The starting design is a 72-residue minibinder of three helices, modelled against a DUF4367 domain-containing protein from Bacteroidota. All structures and binding effects described here are computed, not measured.

Target sequence: MKTQLKIFALFTLLLLYSCKENSDKVSKSNDADNEFLKTLVERQIGKSNYYISLPKDYVIEETNGEDFSVYHFYPADSTKKTDFSGGFYFGNHPSQFPPDSKSCTTENKKNRILGQDSNWTVYNCDGNYSVQTIIDSKSGENWNELLHIFGNTKSNKNLNNMLLIFSTMKKN

Starting design: MARPSPEDRAEFRELERAFRRILADRDLSDEEVEELRATHSRAGQALLTGVVSPRQIRRALRRFREVVRALQ

Structure prediction before any mutation:
Amino acid sequence: MKTQLKIFALFTLLLLYSCKENSDKVSKSNDADNEFLKTLVERQIGKSNYYISLPKDYVIEETNGEDFSVYHFYPADSTKKTDFSGGFYFGNHPSQFPPDSKSCTTENKKNRILGQDSNWTVYNCDGNYSVQTIIDSKSGENWNELLHIFGNTKSNKNLNNMLLIFSTMKKN
Amino acid sequence: MARPSPEDRAEFRELERAFRRILADRDLSDEEVEELRATHSRAGQALLTGVVSPRQIRRALRRFREVVRALQ
Repeated sequence: MKTQLKIFALFTLLLLYSCKENSDKVSKSNDADNEFLKTLVERQIGKSNYYISLPKDYVIEETNGEDFSVYHFYPADSTKKTDFSGGFYFGNHPSQFPPDSKSCTTENKKNRILGQDSNWTVYNCDGNYSVQTIIDSKSGENWNELLHIFGNTKSNKNLNNMLLIFSTMKKN
Repeated sequence: MARPSPEDRAEFRELERAFRRILADRDLSDEEVEELRATHSRAGQALLTGVVSPRQIRRALRRFREVVRALQ
């Protein structure tokens, strides 16, 4: 009687420990993403009412055309060539720019940007990653209804980090 | 990642000035306006985002130039 009860209690504790371990692994994965996000600084995208979180050593270069706005972000320190860079286009005539190489593979990834689902085209050209998506800008204006986002990096780790960065975009 | 040449940037701005004159001065069809705006925008995206190859930049500029010249 008492021995069977102790064995049952021990088995129950092992089952609870196993469930806790799985929860801890999921929490550690989310924790890594959350720790990366904490390293970012919120920046106004040029003079727009959009904001994005970037590493503190990044530059955002604004250029306006007649009926569009373009932004280029990149590390201020040019020796960080293994980091990531990218751009935004706000306008009504976005264009896809597939890489000019025959050795690329293509896949799709998803995240959420400006409260909407986004589908990314991810090009892998021998470890050089290029990502693009076109979404509704949520501008409420008639000249810049679309947002085309570009990203480039040479590492799979930075590919994930770029997608996290782009998910931080908000409109105030 | 090659930065666009100063010559390509100067050409884009020259073509953009012609683009504004054409829109202001010409009575264009809807199709002509759309093609002009689309090629202008593609050239701007290629040149100014900093993420597109030099070959793609030159191709986009060539198309914009061709449309501007056809409508001048």

The binder's second helix supplies most of the interface. It lies across target strands bearing Val70, Tyr89, His148 and Phe150, and alongside a target loop running from His93 to Ser101. The first helix meets a separate, acidic loop at target Glu66, while the third reaches target Phe97, Pro98 and Asp100. Each trial makes one or two swaps in the best design so far, called the incumbent.

## Trial 1: Position 34

Bearing the swap of glutamate 34 to glutamine, the binder is predicted to hold the target with about the same strength. Glu34, on the second helix, hydrogen bonds to target His93, whereas the neutral glutamine finds no lasting partner. That bond therefore seems to contribute little. The starting design remains the incumbent.

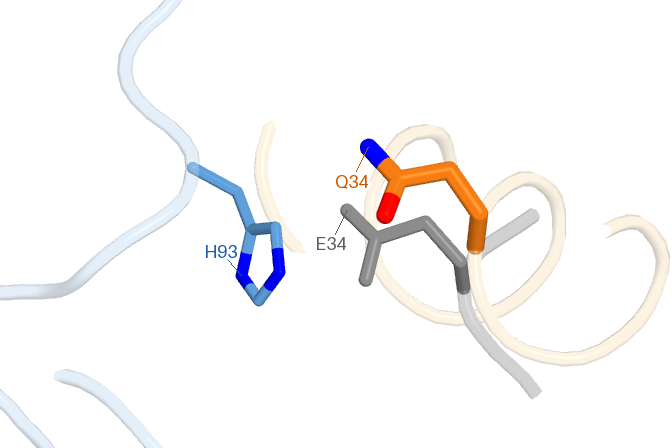
Glutamate 34 to glutamine beside target His93, with the old side chain in gray, the new one in orange and the target in blue. These views use one predicted model apiece and draw its polar contacts as dashes; some don't hold up in repeat predictions, and the text doesn't count them.

## Trial 2: Position 19

For phenylalanine 19 to leucine, the computed verdict on binding is favorable. The phenylalanine, on the first helix, rests against target Glu66, which the smaller leucine only grazes. The contacts do not explain the gain, although leucine may fit more comfortably at this edge of the binder. Leu19 is carried forward.

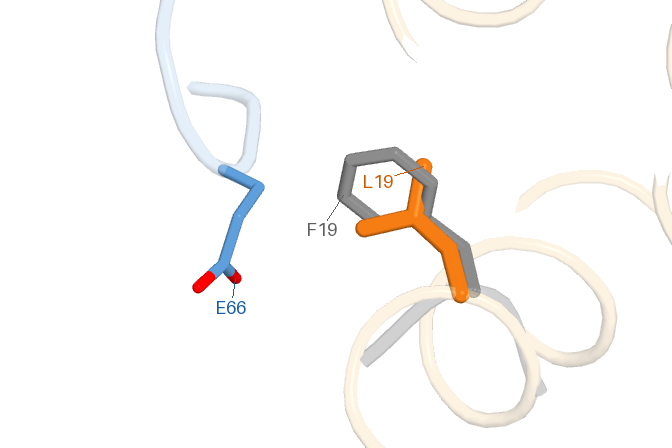
Phenylalanine 19 to leucine beside target Glu66.

## Trial 3: Position 56

In terms of predicted binding, glutamine 56 to histidine is a step backward from the incumbent. From the third helix, the glutamine hydrogen bonds to the backbone of target Pro98 and lies against target Asp100. The histidine touches Pro98 without bonding to it. Binder Arg42 and Gln45 also each lose a hydrogen bond to the backbone of the same target loop, so a poorer fit along that loop may be the cost. Gln56 stays.

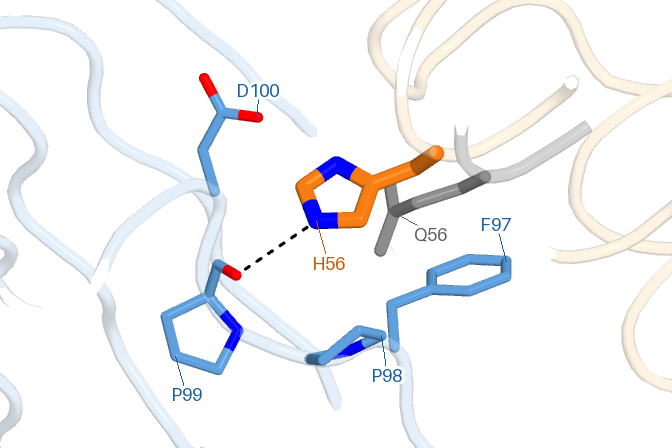
Glutamine 56 to histidine with target Phe97, Pro98, Pro99 and Asp100.

## Trial 4: Position 19

Once leucine 19 is changed to histidine, the binder is expected to bind more loosely. Both side chains only brush target Glu66, but binder Glu16 loses its hydrogen bond to that residue's backbone, and binder His40 loses contact with it too. Since leucine outperforms both ring-bearing residues tried here, a compact aliphatic group may position its neighbors best. The incumbent keeps Leu19.

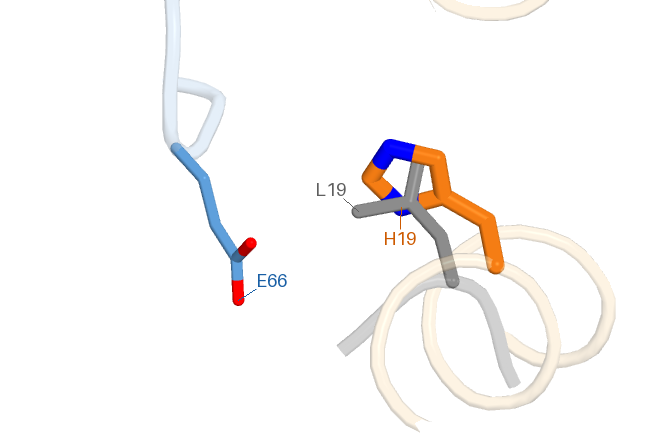
Leucine 19 to histidine beside target Glu66.

## Trial 5: Position 46

With the swap of alanine 46 to methionine, the binder is predicted to bind more strongly. Both residues meet target Phe97 from the second helix, but methionine offers the ring a longer, flexible, nonpolar surface, a plausible source of the gain. Nearby contacts shift as well: binder Thr49 gains a backbone hydrogen bond to target His72, and binder Gln45 reaches target Phe150 while releasing target His93 and Pro94. Met46 joins the incumbent.

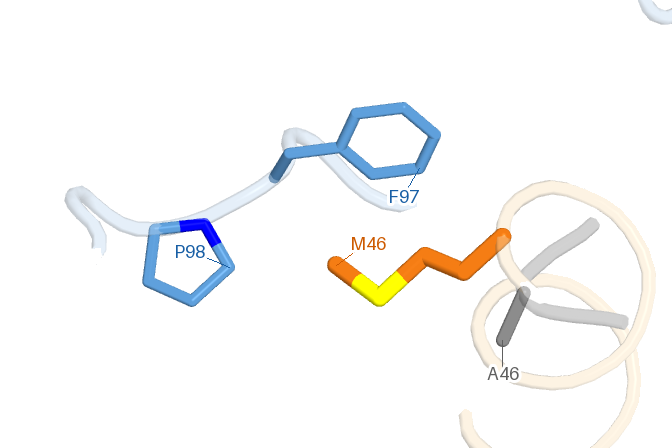
Alanine 46 to methionine with target Phe97 and Pro98.

## Trial 6: Position 44

For glycine 44 to tryptophan, the predicted verdict is strongly unfavorable. The glycine, on the second helix, sits just within reach of target Phe68. With tryptophan, the complex cannot be modelled reliably, so its contacts are unknown. The likeliest reading is that the helix passes too close to the target to admit a bulky ring. Gly44 is retained.

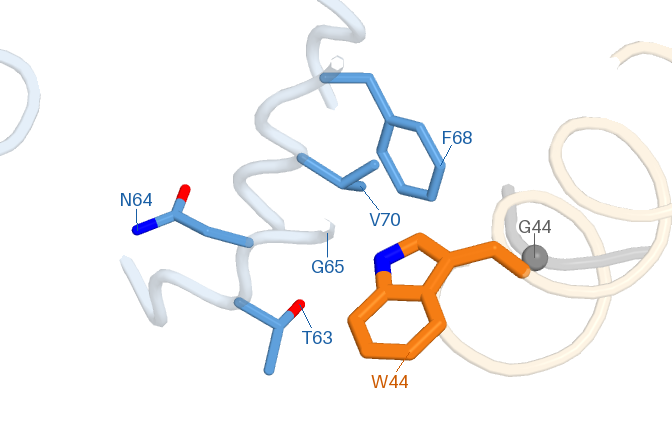
Glycine 44 to tryptophan with target Thr63, Asn64, Gly65, Phe68 and Val70.

## Trial 7: Position 42

In modelled binding, arginine 42 to asparagine is neither a gain nor a loss. This second-helix arginine hydrogen bonds to target Ser95 and the backbone of target Gln96, and also leans on target Pro98. Asparagine preserves only the bond to Ser95, which suggests that the arginine's length and charge are dispensable. The incumbent is unchanged.

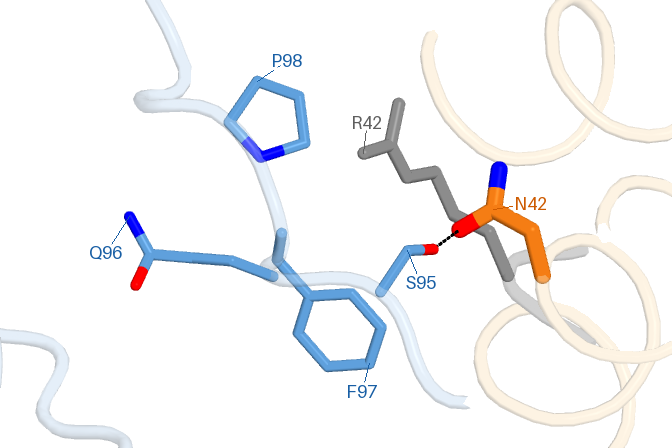
Arginine 42 to asparagine with target Ser95, Gln96, Phe97 and Pro98.

## Trial 8: Position 56

When glutamine 56 to histidine is made with Met46 present, the binder is expected to bind about as before. The glutamine's hydrogen bond to the backbone of target Pro98 gives way to one from histidine to the backbone of target Pro99, with the ring resting on Pro98. This replacement bond, absent in trial 3, may explain why the same swap is now tolerated, even though binder Arg55 loses its salt bridge to target Asp100. The swap is not kept.

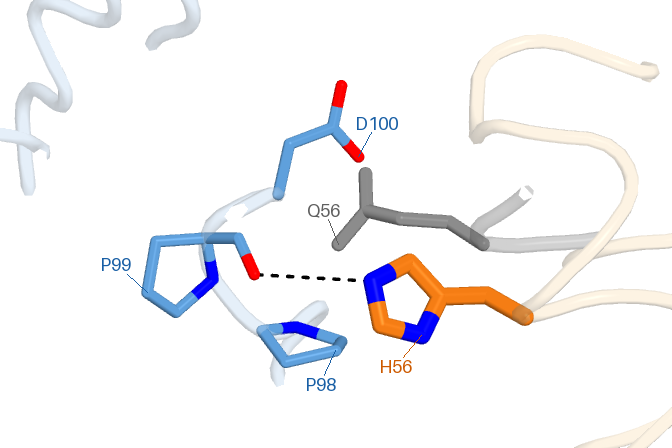
Glutamine 56 to histidine with target Pro98, Pro99 and Asp100.

## Trial 9: Positions 46 and 49

Bearing both methionine 46 to alanine and threonine 49 to serine, the binder is predicted to bind less strongly. Alanine still touches target Phe97. Serine, a turn farther along the second helix, keeps contact with target Phe150 but lacks the threonine's packing and backbone hydrogen bond with target His72. Undoing the favorable methionine could account for the decline, but this pair does not separate the two effects. Neither swap is kept.

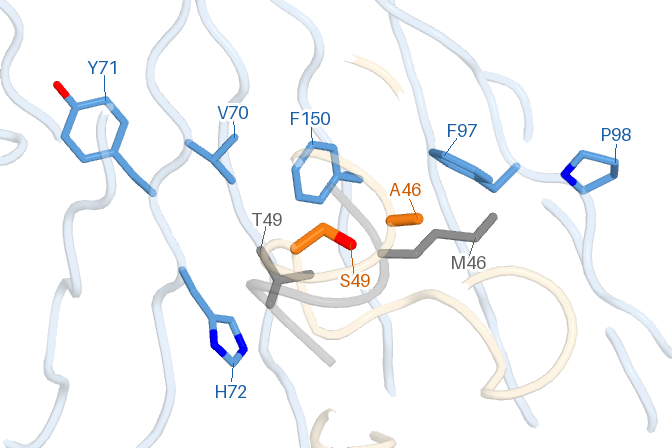
Methionine 46 to alanine and threonine 49 to serine with target Val70, His72, Phe97, Pro98 and Phe150.

## Trial 10: Positions 37 and 55

For arginine 37 to asparagine together with arginine 55 to asparagine, the computed verdict is strongly unfavorable. Binder Arg37, on the second helix, forms a salt bridge with target Asp67, and binder Arg55, on the third, forms one with target Asp100. Both bridges vanish: the new Asn37 only touches target His93, and Asn55 has no stable partner. Removing two positive charges opposite acidic loops probably explains the loss, though the share of each is unknown. Both arginines stay.

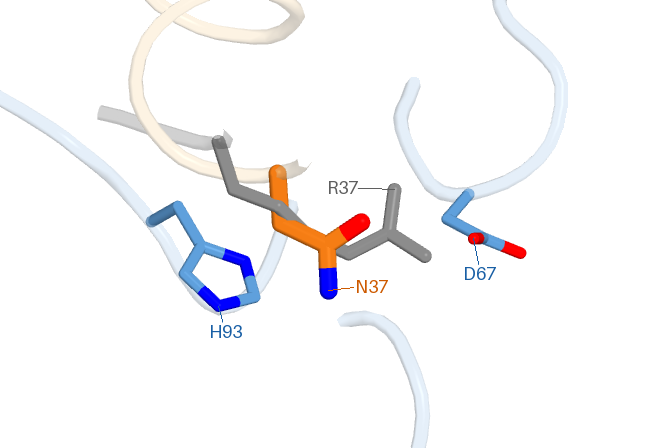
Arginine 37 to asparagine with target Asp67 and His93.

## Trial 11: Position 48

In terms of predicted binding, leucine 48 to tyrosine falls behind the incumbent. The leucine, late in the second helix, lies against target Thr63, and tyrosine reaches target Val70 as well. However, binder Ser41 loses its hydrogen bond to the backbone of target His93, and binder Gln45 parts from target Phe150. Other contacts form, so the cause is unclear, but the large, hydroxyl-tipped ring may suit this strand surface poorly. Leu48 remains.

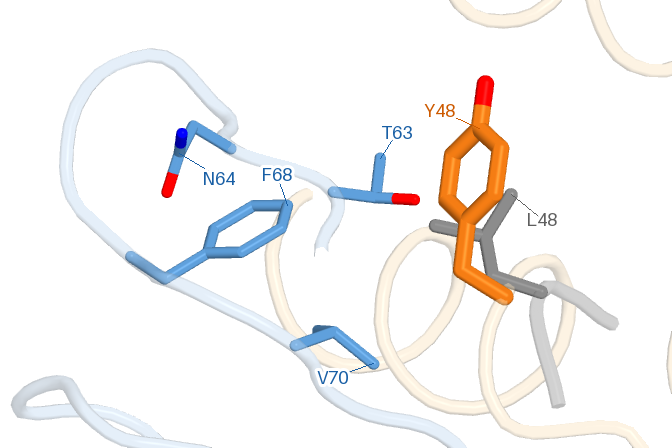
Leucine 48 to tyrosine with target Thr63, Asn64, Phe68 and Val70.

## Trial 12: Positions 49 and 56

Once threonine 49 to serine is combined with glutamine 56 to histidine, the binder is expected to bind more tightly. Serine gives up target His72 and sits against target Phe97 and Phe150. Histidine again rests on target Pro98 and moves the backbone hydrogen bond from that residue to Pro99. Binder Gln45 also recovers its contacts with target His93 and Pro94.

The histidine alone is neutral in trial 8, so the serine appears to matter, either by itself or in partnership. Shedding the threonine's methyl group may let the helix settle against the target loop. Both swaps are carried forward.

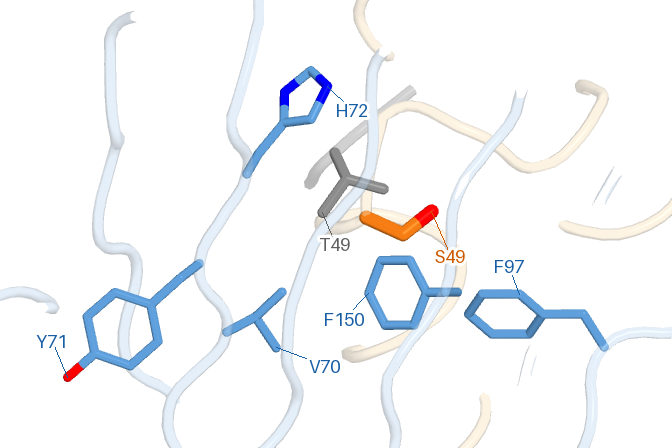
Threonine 49 to serine with target Val70, Tyr71, His72, Phe97 and Phe150.

## Trial 13: Position 45

With glutamine 45 changed to phenylalanine, the binder is predicted to bind far less strongly. At the center of the interface, the glutamine nestles among target Tyr89, Pro94 and Phe97 while hydrogen bonding to target His148 and the backbones of target His93 and Ser95. Phenylalanine touches the surrounding aromatic rings but can make none of those bonds. Despite its aromatic lining, this site seems to need a polar partner. Gln45 stays.

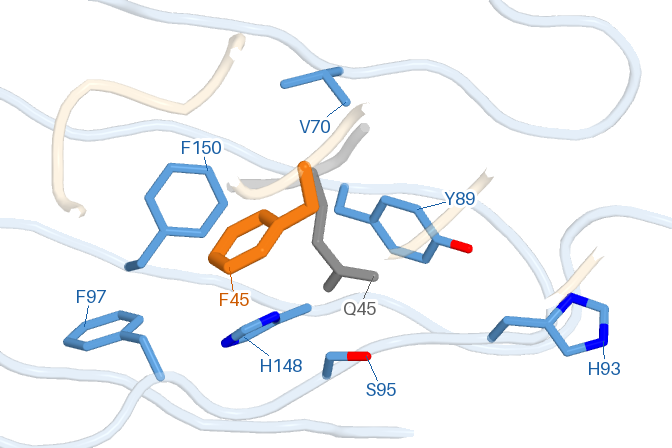
Glutamine 45 to phenylalanine with target Tyr89, His93, Ser95, Phe97, His148 and Phe150.

## Trial 14: Position 55

For arginine 55 to lysine, the computed verdict on binding is neutral. In this incumbent, the arginine hydrogen bonds to the backbone of target Asp100, a residue that lysine scarcely reaches. The bond appears expendable, perhaps because lysine keeps a positive charge near the acidic side chain. The incumbent retains Arg55.

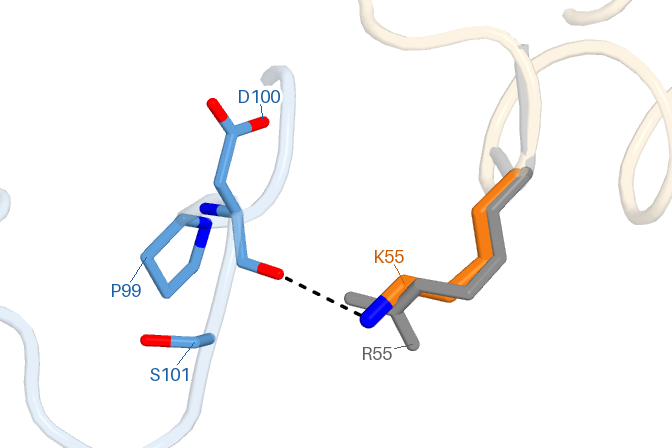
Arginine 55 to lysine with target Pro99, Asp100 and Ser101.

## Trial 15: Positions 16 and 45

In modelled binding, glutamate 16 to tyrosine with glutamine 45 to leucine is a step backward. On the first helix, tyrosine preserves the glutamate's contacts with target Gly65 and Glu66, including the backbone hydrogen bond, and removes a close pairing of negative charges. Leucine fits against target Tyr89, Pro94, Phe97 and Phe150 but forfeits the glutamine's hydrogen bonds. Trial 13 makes leucine the likelier cause, although neither swap is tested alone. Both are dropped.

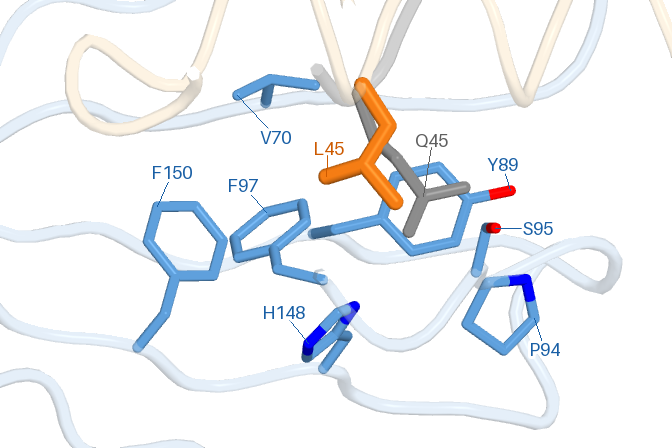
Glutamine 45 to leucine with target Tyr89, Pro94, Ser95, Phe97, His148 and Phe150.

## Trial 16: Positions 9 and 41

Once arginine 9 to histidine and serine 41 to leucine are introduced, the binder is expected to bind far more loosely. The first-helix arginine only skims target Thr63, and histidine makes no lasting contact. The second-helix serine hydrogen bonds to target Tyr89 and the backbone of target His93, whereas leucine merely presses against target Phe68 and His93. Losing that small hydroxyl-bearing side chain is the more plausible cause, though the pair cannot prove it. The incumbent stands.

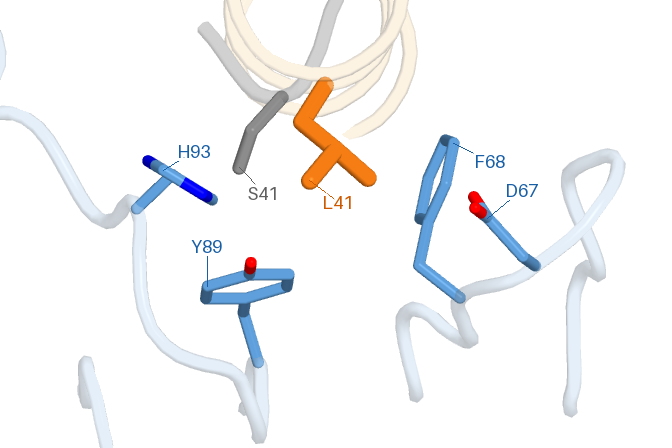
Serine 41 to leucine with target Asp67, Phe68, Tyr89 and His93.

## Trial 17: Positions 20 and 48

Bearing arginine 20 to asparagine and leucine 48 to phenylalanine, the binder has essentially unchanged predicted affinity. On the first helix, asparagine replaces a salt bridge to target Glu66 with a hydrogen bond. Phenylalanine covers target Thr63 and Val70, as leucine does in this incumbent. A ring thus seems tolerable at position 48, though the two swaps could be offsetting each other. Neither is adopted.

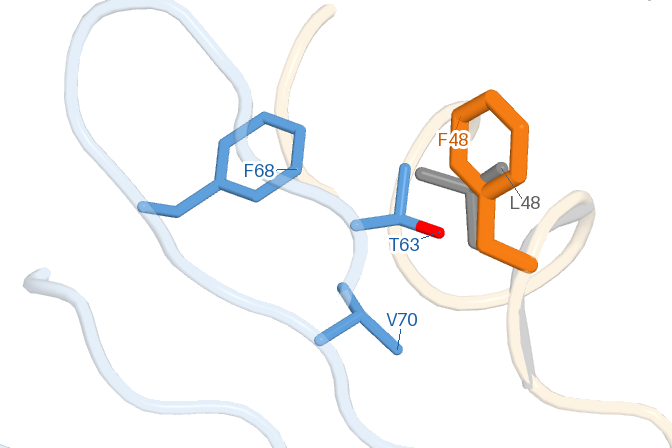
Leucine 48 to phenylalanine with target Thr63, Phe68 and Val70.

## Trial 18: Position 1

For methionine 1 to isoleucine, the predicted verdict is neutral. At the binder's amino terminus, methionine lightly brushes target Asn152, while isoleucine lies against target Tyr74 and Thr82. Contacts made by a presumably mobile chain end may be worth little. Met1 stays.

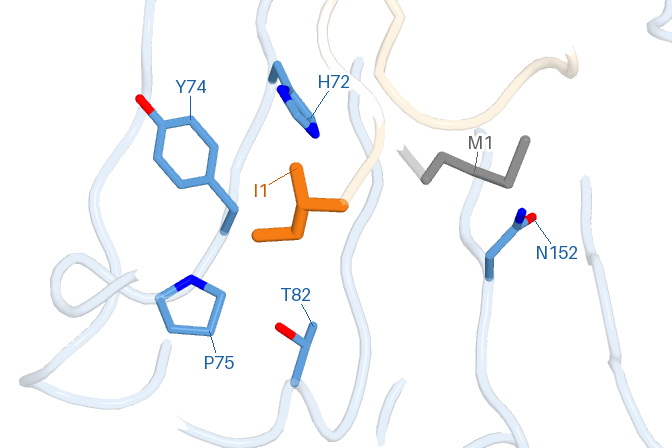
Methionine 1 to isoleucine with target His72, Tyr74, Pro75, Thr82 and Asn152.

## The resulting design and what the target favors

The best design is the incumbent from trial 12, which is predicted to bind far better than the start and has a confidently modelled interface. It carries phenylalanine 19 to leucine, alanine 46 to methionine, threonine 49 to serine and glutamine 56 to histidine.

Final design: MARPSPEDRAEFRELERALRRILADRDLSDEEVEELRATHSRAGQMLLSGVVSPRHIRRALRRFREVVRALQ

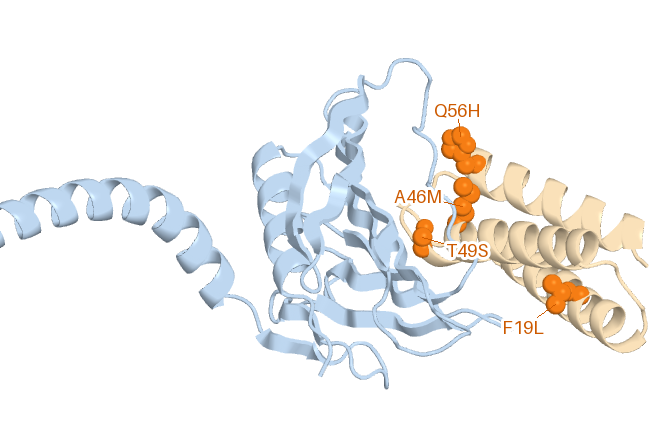
The whole final complex, with the target in pale blue, the binder in pale orange and the side chains that differ from the start as orange spheres.

The predictions favor a second helix with a polar center and nonpolar packing around it. Binder Gln45, and probably Ser41, should keep their hydrogen bonds to target His148, Tyr89 and the loop backbone around His93. Around them, the favored binder has methionine at 46 against target Phe97, a hydrophobic residue such as leucine at 48, and glycine at 44. Serine at 49 with histidine at 56 helps when Met46 is present, and leucine is the best of the residues tried at 19. Binder Val51 and Val52 also cover target Phe97, but their importance is untested.

At the edges, the predictions favor keeping positive charge at binder positions 37 and 55, facing target Asp67 and Asp100, with lysine an acceptable substitute at 55. Binder positions 1, 34 and 42 tolerate the swaps tried. The changes to avoid are great bulk at 44, tyrosine at 48, histidine at 19, removal of both edge charges together, and hydrophobic replacements at 45 and probably 41, where new packing does not appear to repay the lost hydrogen bonds.